Target, a contact-dependent growth inhibition system immunity protein: MPFDPRLTLEQLEGEKWSPPAPHSTTLERSVADLRGRPVDSLSAWELARLIGQKIGLKFLVPYALERLLAEREQGLMFLDDDLLTALLRCGEFFRENEASLAAKLLAFAESLDDEGPYLPPLIEKFRCETSR

Starting binder, a nanobody (VHH): QVQLQESGGGLVQAGGSLRLSCAASGRTISDYHVGWFRQAPGKEREFVAAISARGIITNYADSVKGRFTISRDNAKNTVYLQMNSLKPEDTAVYYCAARSPYSPDINNVYWGQGTQVTVSS

Computed backbone of the complex, before any changes:
């Protein structure tokens, strides 16, 4: 995705959020703080938190997918579970906005040898959502 | 920073089994994705198996599927590679490696020193 990842989501979206209200949850405050950090300074855990709250998806979905795929290309094959699962829960966004990236994420997820109960249902749901 | 030490390598006859251990110190292994890699003489290092930090996802190279199992024991701060039905082609130095999901740099990988596995025919 052609954007400068040294920018913050606040800069990319052209909107600076007001400080969280005093009664805001810990999650709401943490998400507000992360919007003010450069995208390339965010860990996989932090990216997953933003994506899970459906924040910045236009910028973060392509960036996060590229990050996951870069690990495979380097032969390390480490997997960021929180980031992968956060992306797989964005099927409607992928279908509506990023159909080609949906195919890439699905191929990546299906290449994993996961036999546990957690990932397979999530992959199936994503497949169904992105094939409609 | 995490320090990794492999153990459990050795000489084994084809068809035999070994269990490799990757013991972590300095940090808790539960905060890391961990993988096993191997390198035979004159060949490039290749991926063998990986387990995610939370342990929900495992991944295996096609050449070891069904024969090798990666697991973690966070109480012992250790990741294991159970290798069954060993073949001479499995002969290599085996390395464990760790990467944190909390680091923005996917290239920040910590490597162990390696342990030799030799499978005789």
């Amino acid at each position: 995705m052609p954007f400068d990842p040294r920018l913050t989501l606040e800069q990319l979206e052209g909107e600076k959020w007001s400080p969280p209200a005093p009664h805001s949850t810990t999650l709401e405050r943490s998400v507000a703080d992360l919007r003010g950090r450069p995208v390339d300074s965010l860990s996989a855990w932090e990216l997953a938190r933003l994506i899970g709250q459906k924040i910045g998806l236009k910028f973060l979905v392509p960036y996060a997918l590229e990050r996951l795929l870069a690990e495979r290309e380097q032969g390390l094959m480490f997997l960021d579970d929180d980031l992968l699962t956060a992306l797989l829960r964005c099927g409607e966004f992928f279908r509506e906005n990023e159909a080609s990236l949906a195919a890439k994420l699905l191929a990546f997820a299906e290449s994993l040898d996961d036999e546990g109960p957690y990932l397979p249902p999530l992959i199936e749901k994503f497949r169904c959502e992105t094939s409609r | 920073q995490v320090q990794l030490q492999e153990s459990g390598g050795g000489l084994v006859q084809a068809g035999g089994s070994l269990r490799l251990s990757c013991a972590a110190s300095g940090r808790t292994i539960s905060d890391y994705h961990v993988g096993w890699f191997r390198q035979a003489p004159g060949k490039e290092r290749e991926f063998v198996a990986a387990i995610s930090a939370r342990g929900i996802i495992t991944n295996y190279a096609d050449s070891v599927k069904g024969r090798f199992t990666i697991s973690r024991d966070n109480a012992k701060n250790t990741v294991y590679l159970q290798m069954n039905s060993l073949k001479p082609e499995d002969t290599a130095v085996y390395y464990c490696a760790a990467r944190s999901p909390y680091s923005p740099d996917i290239n920040n990988v910590y490597w162990g020193q390696g342990t030799q596995v030799t499978v005789s025919s």

The site centred on a hydrophobic target loop, Leu76 to Leu79, and the acidic run that follows it, Asp80 to Asp82. Target Trp45, Arg67, Glu71 and the stretch from Leu112 to Leu119 offered further contacts. Residues are numbered sequentially along each chain, not by an antibody scheme. All structures and binding effects described here were computed, not measured.

## Round 1

Binder Thr58 (CDR2) and Pro101 (CDR3) were both changed to Arg. Thr58 had grazed target Asp113 and Asp114, while Pro101 had made backbone hydrogen bonds with target Ala44 and Trp45. The variant gained predicted affinity and became the reference, the design on which further substitutions were made and judged.

Arg58 lay against target Asp114, and Arg101 formed a salt bridge with target Asp82. Positive charge probably suited this acidic surface, although neither substitution was tested alone.

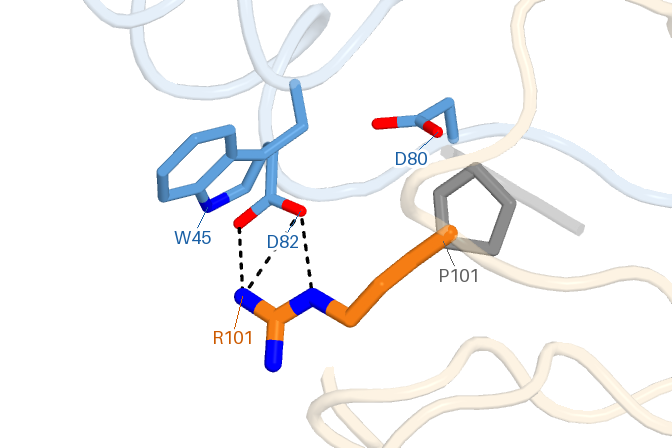
Pro101 to Arg, with the old side chain in gray, the new one in orange, and target Trp45, Asp80 and Asp82 in blue. Here and below, any dashes link polar atoms that lie close in one sampled model; some don't hold up in repeat predictions, and the text doesn't count them.

## Round 2

The binder substitutions were Arg54 to Phe (CDR2) and Ala97 to Glu (CDR3). Arg54 had formed a salt bridge with target Asp82 and hydrogen bonds with Asp81 and Thr85; Ala97 had brushed target Phe78. Predicted affinity moved sharply downward, and the reference stood.

No reliable pose emerged, so contacts could not explain the result. Removing a positive charge and adding a negative one may have been costly against an acidic site.

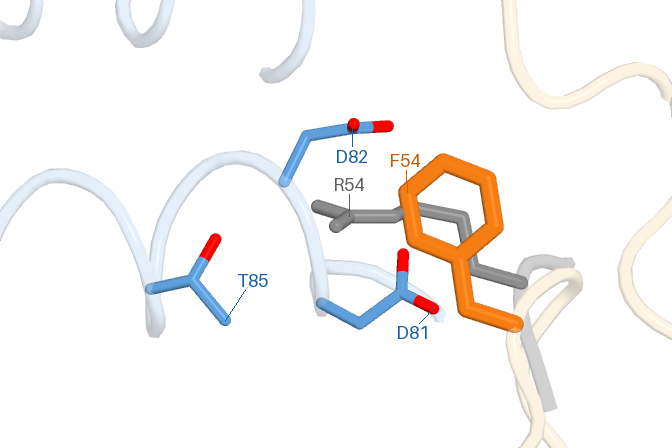
Arg54 to Phe, with target Asp81, Asp82 and Thr85.

## Round 3

The binder received Gly35 to Pro (CDR1), Ala50 to Ser (CDR2) and Ala98 to Pro (CDR3). All three original residues had lightly touched target Phe78, and Ala50 also Met77. The variant looked like a worse binder than the reference in the predictions and was dropped.

Pro35 and Ser50 met target Phe78, and Ser50 hydrogen-bonded to the Met77 backbone, but Pro98 made no steady contact. Binder His33 and Arg99 lost hydrogen bonds, perhaps because the prolines distorted the supporting strands.

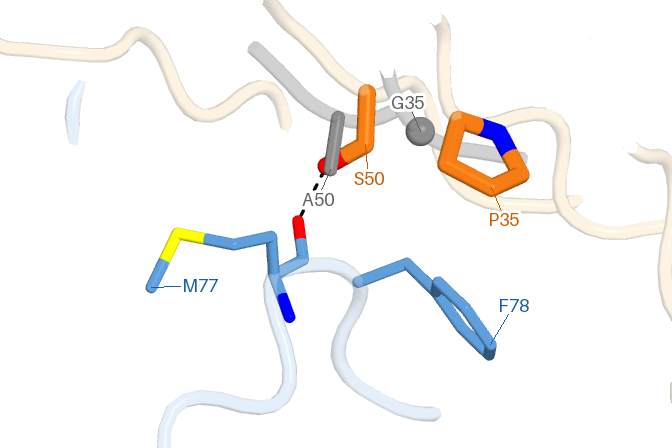
Ala50 to Ser and Gly35 to Pro, with target Met77 and Phe78.

## Round 4

This round combined binder Ile56 to Val and Asn59 to His (both CDR2) with Ala97 to Met. Ile56 had rested on target Asp81, Tyr118 and Leu119; the other two had only skimmed the target, chiefly its hydrophobic loop. The variant lost predicted affinity and was set aside.

Val56 kept the same partners, while His59 reached target Leu76 and Met97 target Phe78. Binder His33 and Pro104 lost packing, suggesting that the added bulk shifted the interface.

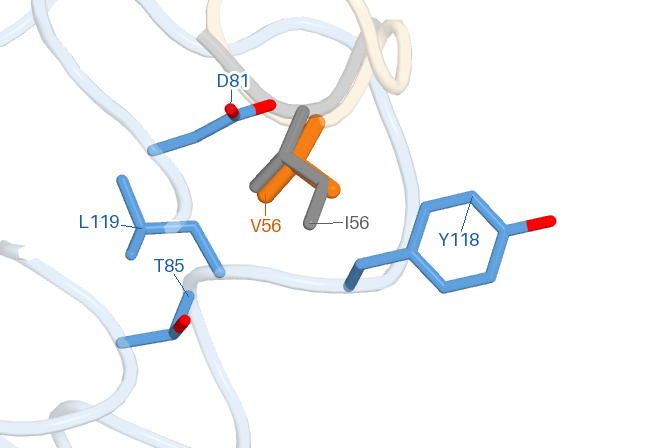
Ile56 to Val, with target Asp81, Thr85, Tyr118 and Leu119.

## Round 5

Binder Ile56 to Gly and Arg99 to Lys (CDR3) accompanied the reversion Arg101 to Pro. Ile56 had contacted target Asp81, Tyr118 and Leu119, Arg99 target Glu71 and Phe78, and Arg101 target Asp82. Under these substitutions, computed affinity fell, leaving the reference unchanged.

Lys99 kept the salt bridge to target Glu71 but not the hydrogen bond to the Phe78 backbone. Gly56 and Pro101 made only faint contact. Lost packing and the missing Arg101 salt bridge may both have contributed.

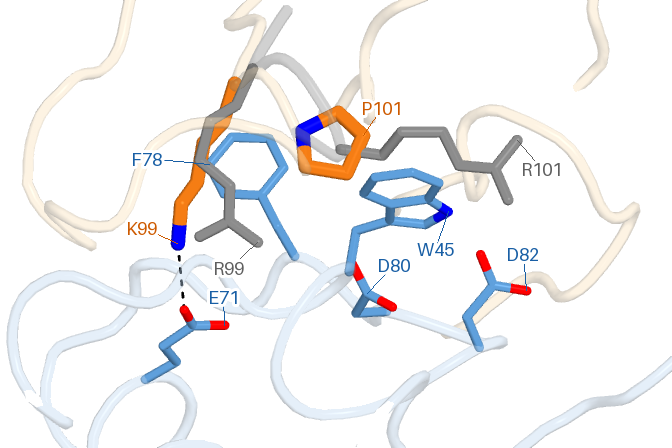
Arg99 to Lys and Arg101 to Pro, with target Glu71, Phe78, Asp80 and Asp82.

## Round 6

The binder substitutions were Ile56 to Leu, Arg99 to Tyr and Pro104 to Leu (CDR3). Ile56 had touched target Asp81, Tyr118 and Leu119, Arg99 target Glu71 and Phe78, and Pro104 target Ser43. The variant was modelled as a poorer binder than the reference and was not kept.

Leu104 spread across target Ser41 to Ser43, but Leu56 missed target Leu119. Tyr99 stayed on target Phe78 without a salt bridge, a loss that extra packing elsewhere possibly could not offset.

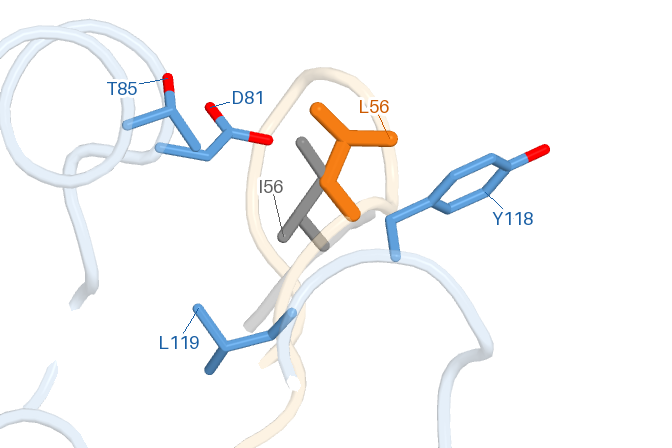
Ile56 to Leu, with target Asp81, Thr85, Tyr118 and Leu119.

## Round 7

Binder Ala50 to Val was joined by Ile57 to Leu (CDR2) and Tyr102 to Met (CDR3). Ala50 had grazed target Met77 and Phe78, Ile57 had sat against target Leu79, Asp81 and Leu84, and Tyr102 against target Trp45. The variant lost computed affinity and was discarded.

Val50 pressed on target Met77 to Leu79, Leu57 added target Leu119, and Met102 retained target Trp45. Binder His33, however, lost its hydrogen bond to target Asp80, which may have outweighed the added hydrophobic contact.

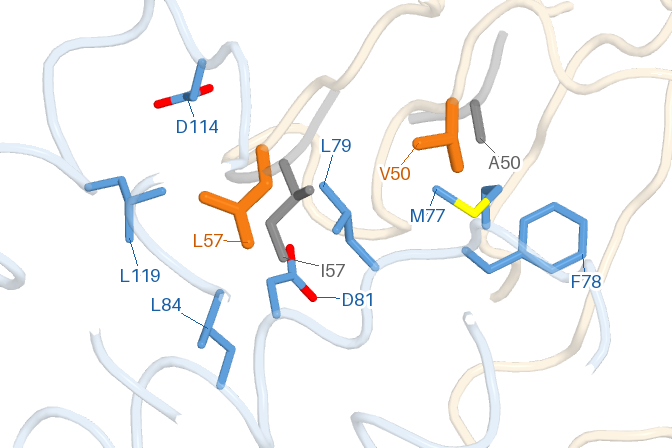
Ile57 to Leu and Ala50 to Val, with target Met77, Phe78, Leu79, Asp81, Leu84 and Leu119.

## Round 8

In binder CDR3, Tyr102 to Arg was paired with Val109 to Ala. The old residues had leaned on target Trp45 and Phe78, respectively. Predicted affinity moved downward, and the reference was retained.

Arg102 still met target Trp45, and binder Ile106 gained target Leu76, but Ala109 scarcely reached target Phe78. Thinner cover of that ring, or loss of the aromatic pairing with Trp45, was a plausible cause.

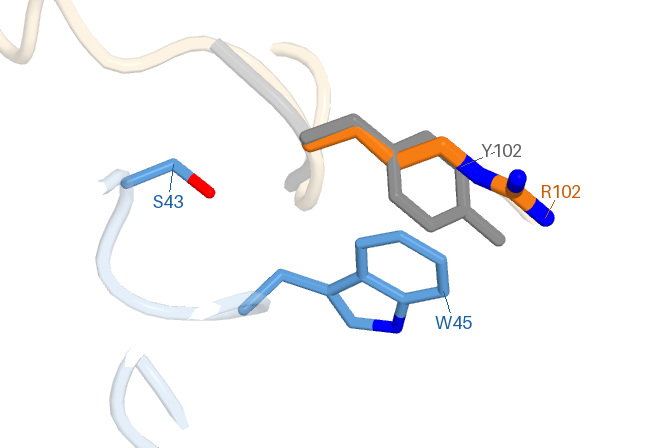
Tyr102 to Arg, with target Ser43 and Trp45.

## Round 9

The binder received Arg54 to Ser and Tyr102 to Phe. Arg54 had engaged target Asp81, Asp82 and Thr85, and Tyr102 target Trp45. In the predictions, this variant looked weaker than the reference and was not adopted.

Phe102 preserved the Trp45 contact, whereas Ser54 held only a hydrogen bond to target Asp81. Binder Ile56 and Ile57 also lost packing, so CDR2 had probably loosened with nothing to compensate.

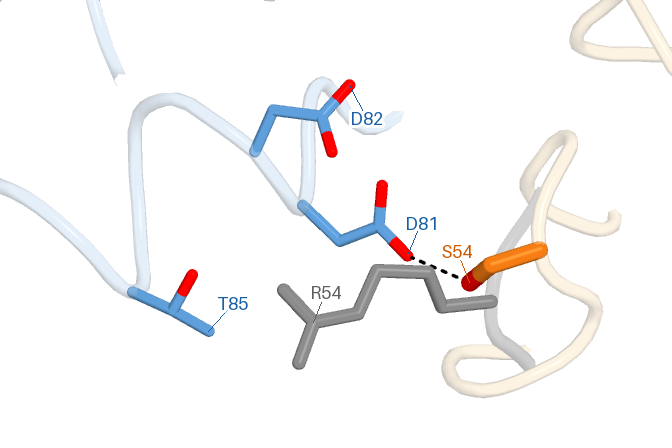
Arg54 to Ser, with target Asp81, Asp82 and Thr85.

## Round 10

Binder Arg54 to Lys was combined with Ala97 to Ser. Arg54 had spanned target Asp81, Asp82 and Thr85, while Ala97 had just reached target Phe78. The variant lost modelled affinity, so the reference remained.

Lys54 kept both target aspartates but not the hydrogen bond to Thr85, and Ser97 stayed marginal. That missing bond, or a hydroxyl placed beside the hydrophobic loop, could have been responsible.

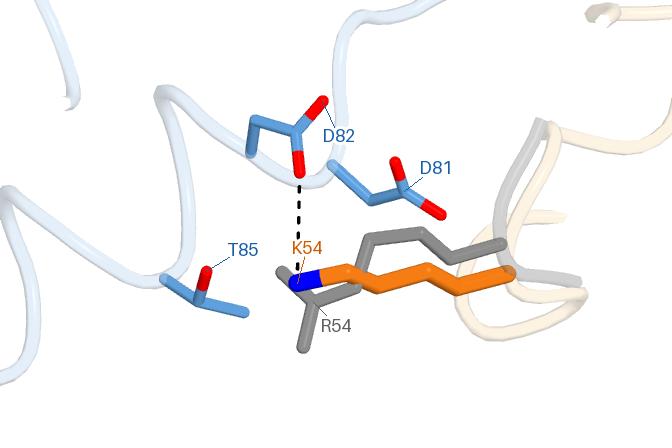
Arg54 to Lys, with target Asp81, Asp82 and Thr85.

## Round 11

The binder substitutions were Gly35 to Arg and Arg101 to Asn. Gly35 had brushed target Phe78, and Arg101 had paired with target Asp82. Under this pair, expected affinity declined, and neither was carried forward.

Arg35 reached the target Met77 backbone and Leu79, while binder His33 lost packing against target Phe78 and Asp80. Asn101 replaced the salt bridge with a neutral hydrogen bond. Crowding near His33 and weaker charge pairing were both possible explanations.

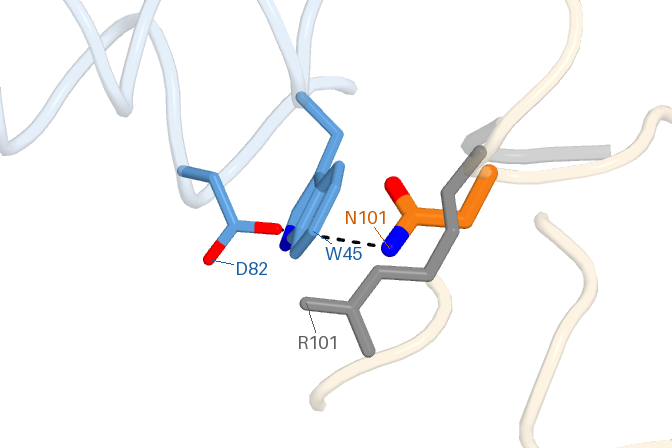
Arg101 to Asn, with target Trp45 and Asp82.

## Round 12

Binder His33 to Asp (CDR1) was tested with Arg54 to Ile. His33 had touched target Phe78 and hydrogen-bonded to Asp80; Arg54 had bonded to target Asp81, Asp82 and Thr85. The variant was predicted to bind less well than the reference and was dropped.

Asp33 stayed on target Phe78 but brought a like charge close to Asp80, and Ile54 merely rested on target Asp81. Repulsion and lost polar bonds probably acted together.

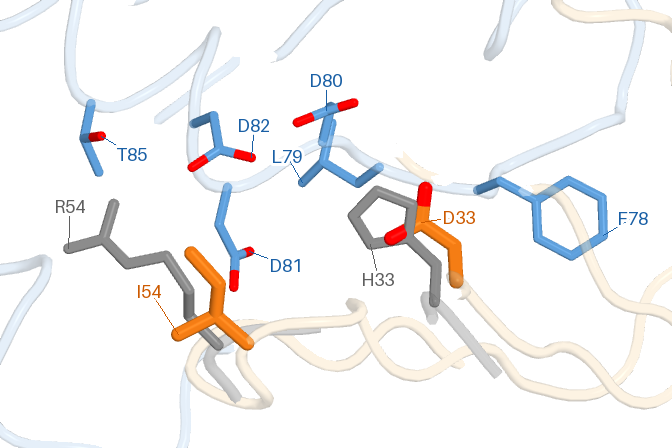
His33 to Asp and Arg54 to Ile, with target Phe78, Asp80, Asp81, Asp82 and Thr85.

## Round 13

The binder received Arg54 to Ser, Gly55 to Tyr (CDR2) and Tyr102 to Phe. Arg54 had held target Asp81, Asp82 and Thr85, Gly55 had grazed target Asp81, and Tyr102 had contacted target Trp45. The variant gained predicted affinity and became the reference.

Tyr55 lay across target Asp81, Thr85 and Tyr118, while binder Ile56 gave up its packing. Ser54 hydrogen-bonded to target Asp81 and Asp82, and Phe102 stayed on target Trp45. Only Tyr55 distinguished this variant from that of round 9, so it accounted for the reversal, probably by covering surface that glycine could not.

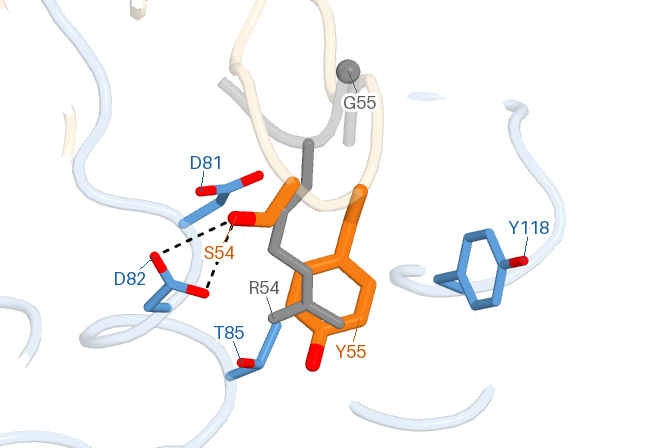
Arg54 to Ser and Gly55 to Tyr, with target Asp81, Asp82, Thr85 and Tyr118.

## Round 14

Binder Ile56 to Gly was paired with Pro104 to Ser. Ile56 now only skimmed target Asp81 and Asp114; Pro104 touched target Ser43 and bonded through its backbone to Arg67. Computed affinity moved upward, and both substitutions entered the reference.

Gly56 remained peripheral, and Ser104 kept target Ser43 but lost Arg67. Binder Arg58 gained a salt bridge with target Asp114, perhaps because glycine let CDR2 adjust. Unlike in round 5, Ile56 had little packing to lose, although the two substitutions were not separated.

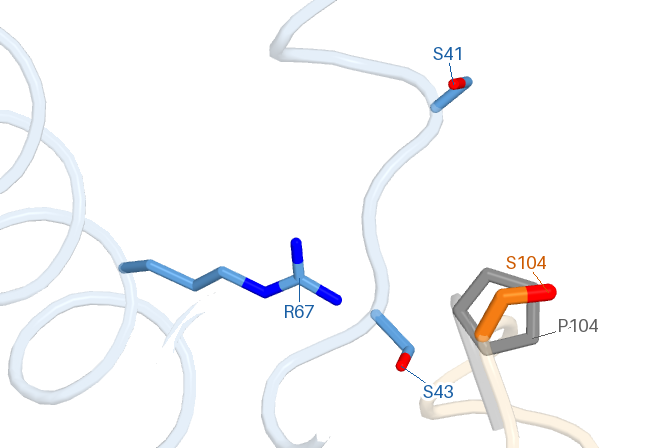
Pro104 to Ser, with target Ser41, Ser43 and Arg67.

## Round 15

The binder substitutions were Arg99 to Trp and Phe102 to Tyr. Arg99 had lain on target Phe78 and formed a salt bridge with Asp80, while Phe102 had met target Trp45. The variant looked like a worse binder in the predictions, and the reference stood.

Trp99 contacted target Glu71, Phe78 and Asp80 without pairing charges, and Tyr102 added a backbone hydrogen bond to target Ser43. Binder Arg58 also lost its bridge to target Asp114, so weaker electrostatic attraction was the likely cause.

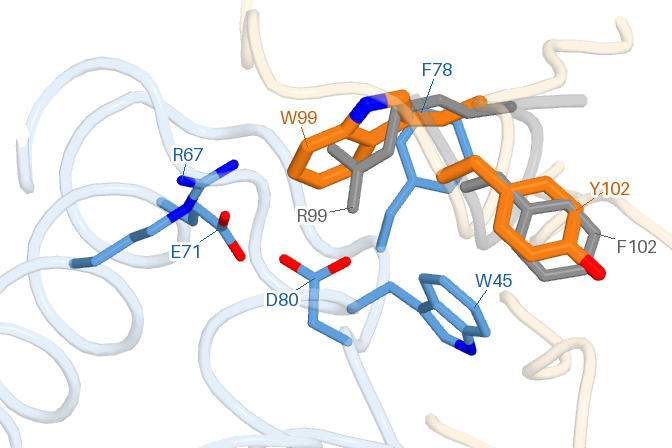
Arg99 to Trp and Phe102 to Tyr, with target Trp45, Glu71, Phe78 and Asp80.

## Resulting design

The best design came from round 14: QVQLQESGGGLVQAGGSLRLSCAASGRTISDYHVGWFRQAPGKEREFVAAISASYGIRNYADSVKGRFTISRDNAKNTVYLQMNSLKPEDTAVYYCAARSRFSSDINNVYWGQGTQVTVSS

It carried Arg54 to Ser, Gly55 to Tyr, Ile56 to Gly, Thr58 to Arg, Pro101 to Arg, Tyr102 to Phe and Pro104 to Ser. It was predicted to bind far better than the starting nanobody, with a confidently modelled interface.

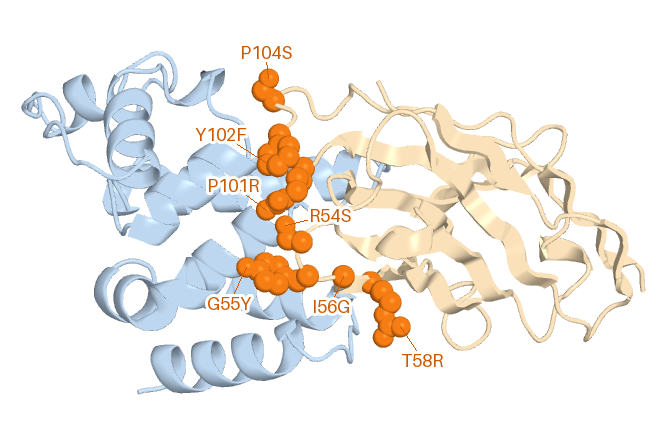
The final complex, with the target in pale blue, the binder in pale orange and side chains that differ from the start as orange spheres.

The predictions favored positive or hydrogen-bonding side chains opposite the target's aspartates: binder His33 and Arg99 at Asp80, Ser52 at Asp81, Ser54 and Arg101 at Asp82, and Arg58 at Asp114. They also favored hydrophobic cover, with binder Phe37, Phe47, Ile57 and Val109 around target Leu76 to Leu79, and an aromatic residue at binder position 102 against target Trp45. The clearest single gain was binder Tyr55 over target Asp81, Thr85 and Tyr118, beside which small residues at positions 54 and 56 were accommodated.

Because substitutions came in groups, the features to avoid were less certain. The predictions disfavored variants that added acidic residues near the site, replaced binder Arg99 or Arg101, or introduced prolines or larger side chains at the small binder positions 35, 50, 97 and 98, even when new contacts formed.